Q: The target is zebrafish beta-2-microglobulin, the light chain of MHC class I molecules.

Its sequence is: KVSTPKVHVYSHFPGEYGKPNTLICYVSSFHPPDISIELLKNGQVMSDTKQTDLAFEKGWQFHLTKSVAFTPEKGDEYTCSVRHMKETKKFSWEPNM

The starting 63-residue minibinder is: GLLSEEEKEERSREVARAYRRNEDLRRLLGIEDYEELSDEEFYRRVRPRQERQFEEYERRAAQ

Where do they meet?

A: The binder's three helices cover target strands and loops that include H31 to I35, Q51 to L54, and the aromatic residues F56, W60 and F62. All structures and binding changes here are computed by a model, not measured.

Q: What does D24S/R60E do to the binder?

A: D24, in helix 2, touches target Q51 and forms a salt bridge with target K66; R60, in helix 3, grazes target F56. Predicted binding is about the same, so the start remains the baseline, the design to beat. The mutant cannot be placed reliably, leaving the result unexplained.

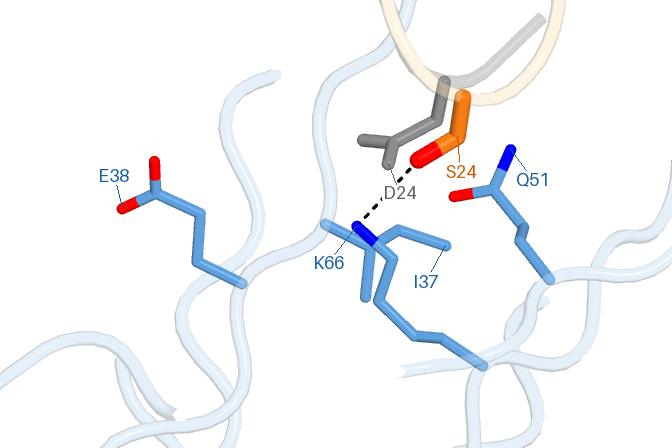
D24S near target Q51 and K66, with the old side chain gray, the new one orange and target residues blue. Each close-up shows one of several predicted models, with close polar atoms joined by dashes; the discussion ignores those that don't recur across predictions.

Q: What about L25H/Q53R?

A: L25, in helix 2, rests against target L54. Q53, in helix 3, hydrogen-bonds to that residue's backbone and touches target F56. The mutant is predicted to bind more weakly. Its pose is uncertain, but histidine and arginine may suit these hydrophobic neighbors poorly.

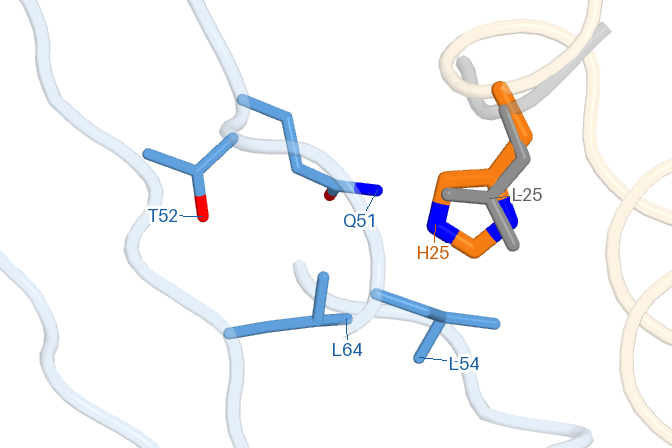
L25H beside target Q51, T52, L54 and L64.

Q: How does L28K/L29A fare?

A: Both sit in helix 2, where L28 touches target D53 and L29 has no steady target contact. The pair is predicted to improve binding and becomes the baseline. K28 lies against target T52, while A29 stays off the target. Lysine may suit this polar edge, though either substitution could be responsible.

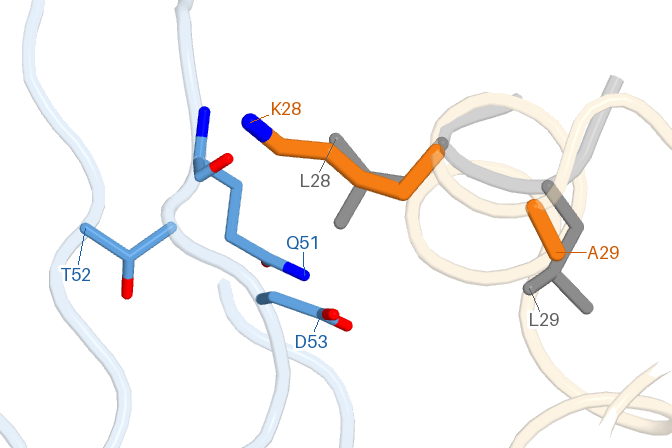
L28K/L29A with target Q51, T52 and D53.

Q: And R11F/N22T?

A: R11, in helix 1, leans on target W60, and loop residue N22 hydrogen-bonds to the backbone of target I35. The change is computed to be unfavorable. No dependable pose emerges; losing an arginine-tryptophan contact or the backbone bond could be the cost.

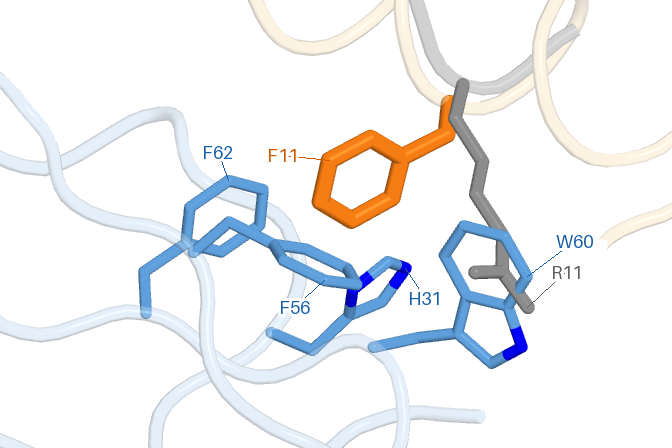
R11F among target H31, F56, W60 and F62.

Q: What happens with R21N/Q53L?

A: R21, in helix 1, forms a salt bridge with target D34, while Q53 meets target F56 and the L54 backbone. This mutant is predicted to bind more tightly and is carried forward. N21 hydrogen-bonds to target D34, and L53 contacts target F62. Binder E56 and R60 gain contact with target F56, and binder Y57 with target W60, though binder V15 and F54 lose some packing. Leucine may seat helix 3 better on the aromatic patch, but its share is not isolated.

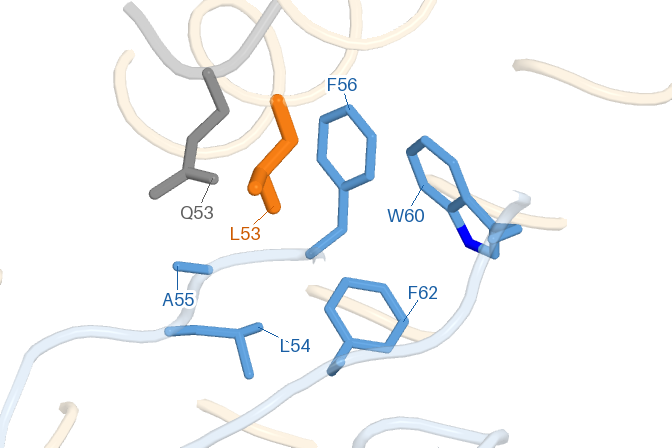
Q53L with target L54, F56, W60 and F62.

Q: What does L53Q/A61L do?

A: L53 touches target F62; A61, further along helix 3, has no lasting target contact. The pair is predicted to impair binding. Glutamine regains its bond to the target L54 backbone, but binder E56, Y57 and R60 all lose target F56. That suggests the packing is worth more than the hydrogen bond, although A61L may contribute.

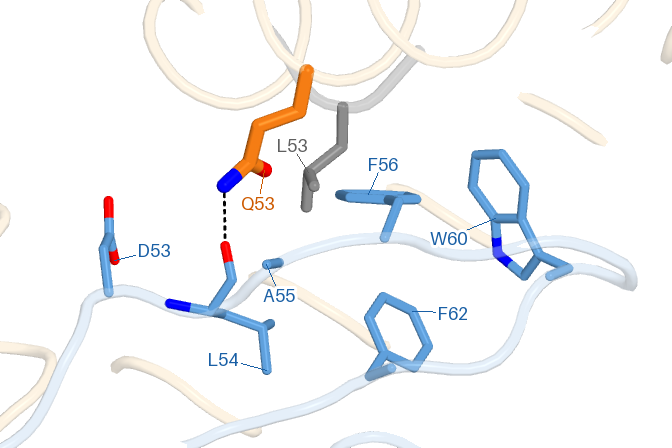
L53Q beside target D53, L54, F56 and F62.

Q: How about G30R/E36K?

A: Both are loop residues without steady target contacts. The mutant is computed to be slightly favorable and becomes the baseline. Neither new side chain engages the target, and binder A18 loses contact with target D34, so the contacts do not explain the small gain.

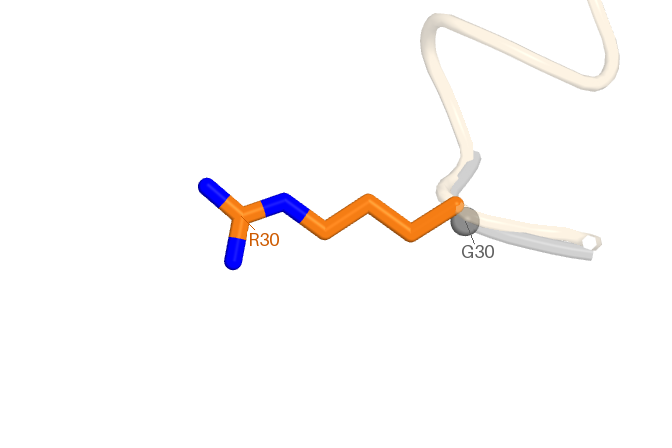
G30R, with no target residue near enough to draw.

Q: And E23P/K28L?

A: In helix 2, E23 has no regular target partner, while K28 touches target T52 and D53 in this baseline. Predicted binding is essentially unchanged, and the baseline stays. P23 makes no steady contact, and leucine touches the same residues as lysine. Position 28 therefore seems not to require a charge.

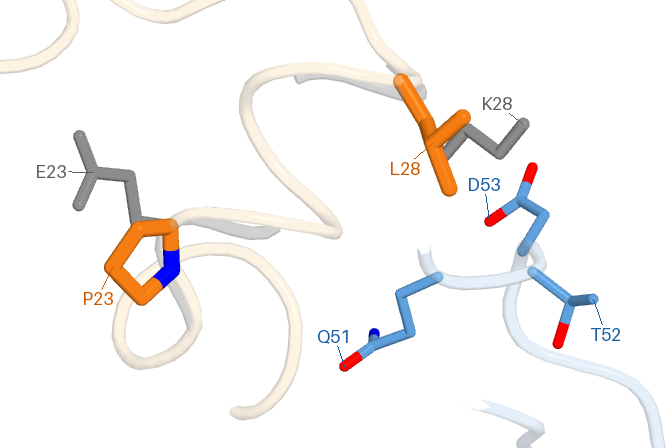
E23P/K28L with target Q51, T52 and D53.

Q: What comes of R17E/L53Q?

A: R17, in helix 1, lies against target D34, and L53 now touches target F56 and F62. The mutant is predicted to bind far more weakly and has no trustworthy pose. Glutamate may be repelled by target D34, compounding the loss of leucine's packing.

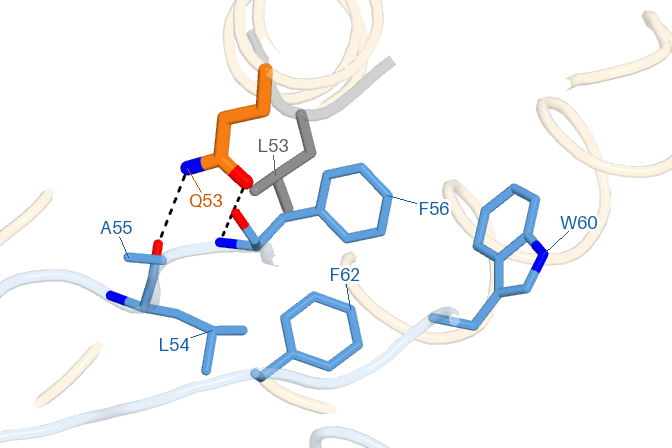
L53Q near target L54, F56, W60 and F62.

Q: What about N21M/Y57L?

A: N21 hydrogen-bonds to target D34, and Y57, in helix 3, rests on target F56 and W60. These substitutions are predicted to impair binding severely. The new geometry is unclear, but methionine cannot replace asparagine's hydrogen bond and leucine lacks tyrosine's broad ring, so either could matter.

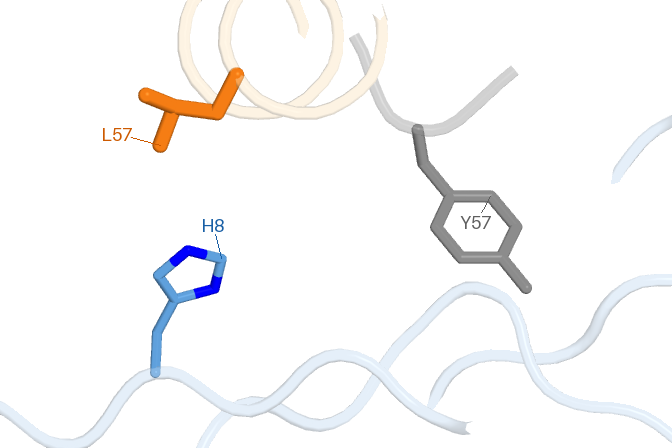
Y57L near target H8, with the baseline binder overlaid on the mutant's pose.

Q: How does N21R/D24Y fare?

A: N21 again starts out bonded to target D34, while D24 touches target Q51 and pairs with target K66. The combination is computed to be strongly unfavorable, with no reliable placement. Since arginine at 21 pairs with target D34 in the starting design, suspicion falls more on the bulky tyrosine. Losing the K66 salt bridge may not be the whole cause, given the neutral prediction for D24S/R60E.

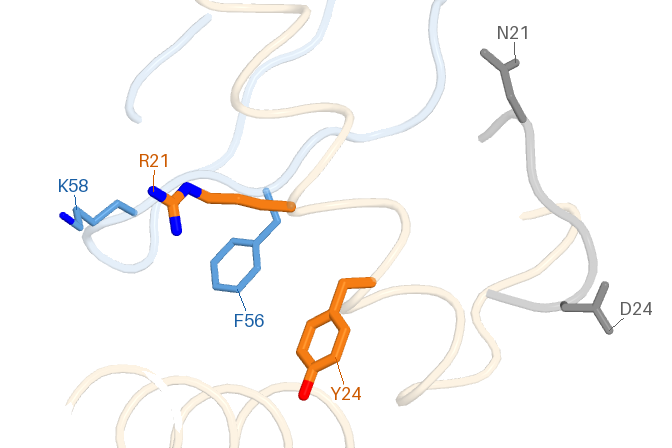
N21R/D24Y near target F56 and K58, with the baseline binder overlaid on the mutant's pose.

Q: What happens with V15L/K28N?

A: V15, in helix 1, only brushes target P33, L54 and W60; K28 touches target T52 and D53. Here the binder is predicted to bind much more weakly. L15 packs against target P33, W60 and F62, and N28 hydrogen-bonds to target Q51. Other contacts form too, but binder N21 loses target D34, and binder D24 loses target Q51. The larger leucine may shift the binder, gaining contacts at the expense of more useful ones.

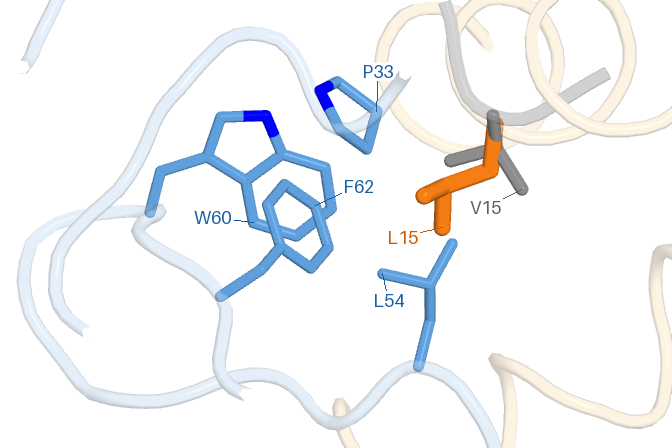
V15L among target P33, L54, W60 and F62.

Q: And R11L/L53Q?

A: R11 lies on target W60, and L53 on target F56 and F62. The pair is computed to be unfavorable. L11 reaches all three rings, while Q53 bonds to the target L54 backbone. Binder R52 loses its own bond to that backbone and its salt bridge with target D53, and binder F54 loses target W60. New packing from helix 1 apparently fails to make up for the disturbance along helix 3.

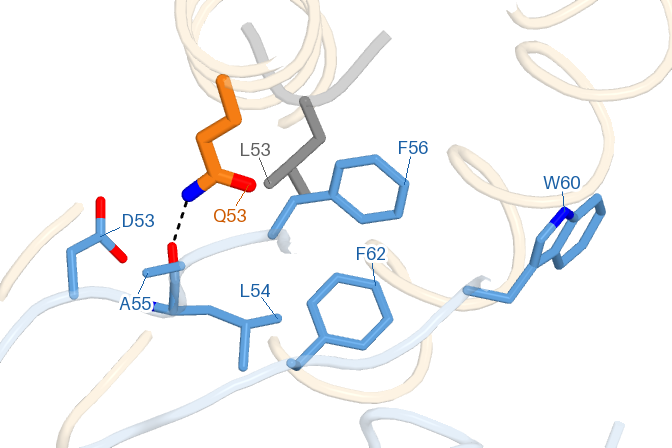
L53Q with target D53, L54, F56, W60 and F62.

Q: What does N21Y/E56I do?

A: N21 hydrogen-bonds to target D34, and E56, in helix 3, touches target F56. The change is predicted to impair binding greatly. Without a credible pose the cause is uncertain: tyrosine may fit poorly beside target D34, or branched isoleucine may disturb helix 3.

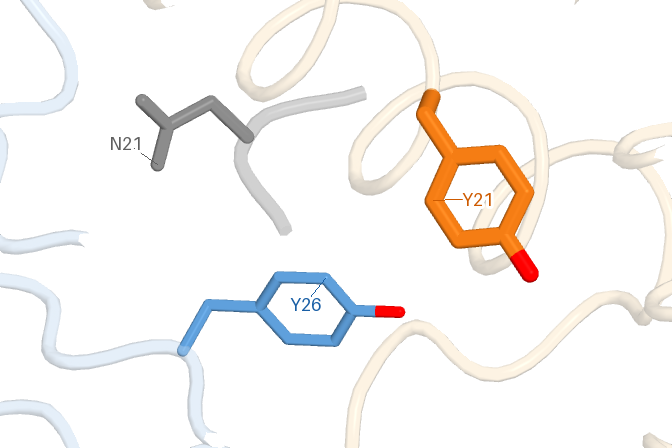
N21Y near target Y26, with the baseline binder overlaid on the mutant's pose.

Q: Which design comes out best overall?

A: The one carrying R21N/L28K/L29A/G30R/E36K/Q53L. It is predicted to bind far more tightly than the start, with moderate confidence in its modelled interface.

Its sequence is: GLLSEEEKEERSREVARAYRNNEDLRRKARIEDYEKLSDEEFYRRVRPRQERLFEEYERRAAQ

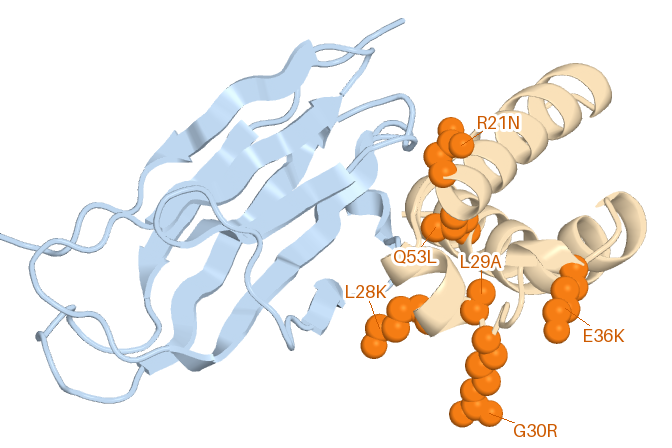
The final complex, with the target pale blue, the binder pale orange and side chains that differ from the start as orange spheres.

Q: What does this target want from a binder?

A: The predictions favor hydrophobic coverage of target F56, W60 and F62, supplied by leucine at binder position 53, aromatic rings at 54 and 57, and the long side chains of R11, E56 and R60.

Around that patch, they favor polar partners. Target D34 takes a compact hydrogen-bond donor, binder N21, with R17 alongside. Target D53 meets binder Y19, R49 and R52. Binder N22 bonds to the target I35 backbone, and binder D24 pairs with target K66. Nearby, binder L25 covers target L54, and position 28 appears to accept lysine or leucine.

Because the substitutions come in pairs, individual preferences remain inferences. With that caution, the predictions disfavor polar residues at binder positions 25 and 53, an acid at 17, bulky replacements at 21 and 24, a larger side chain at 15, and removal of the arginine at 11 or the ring at 57.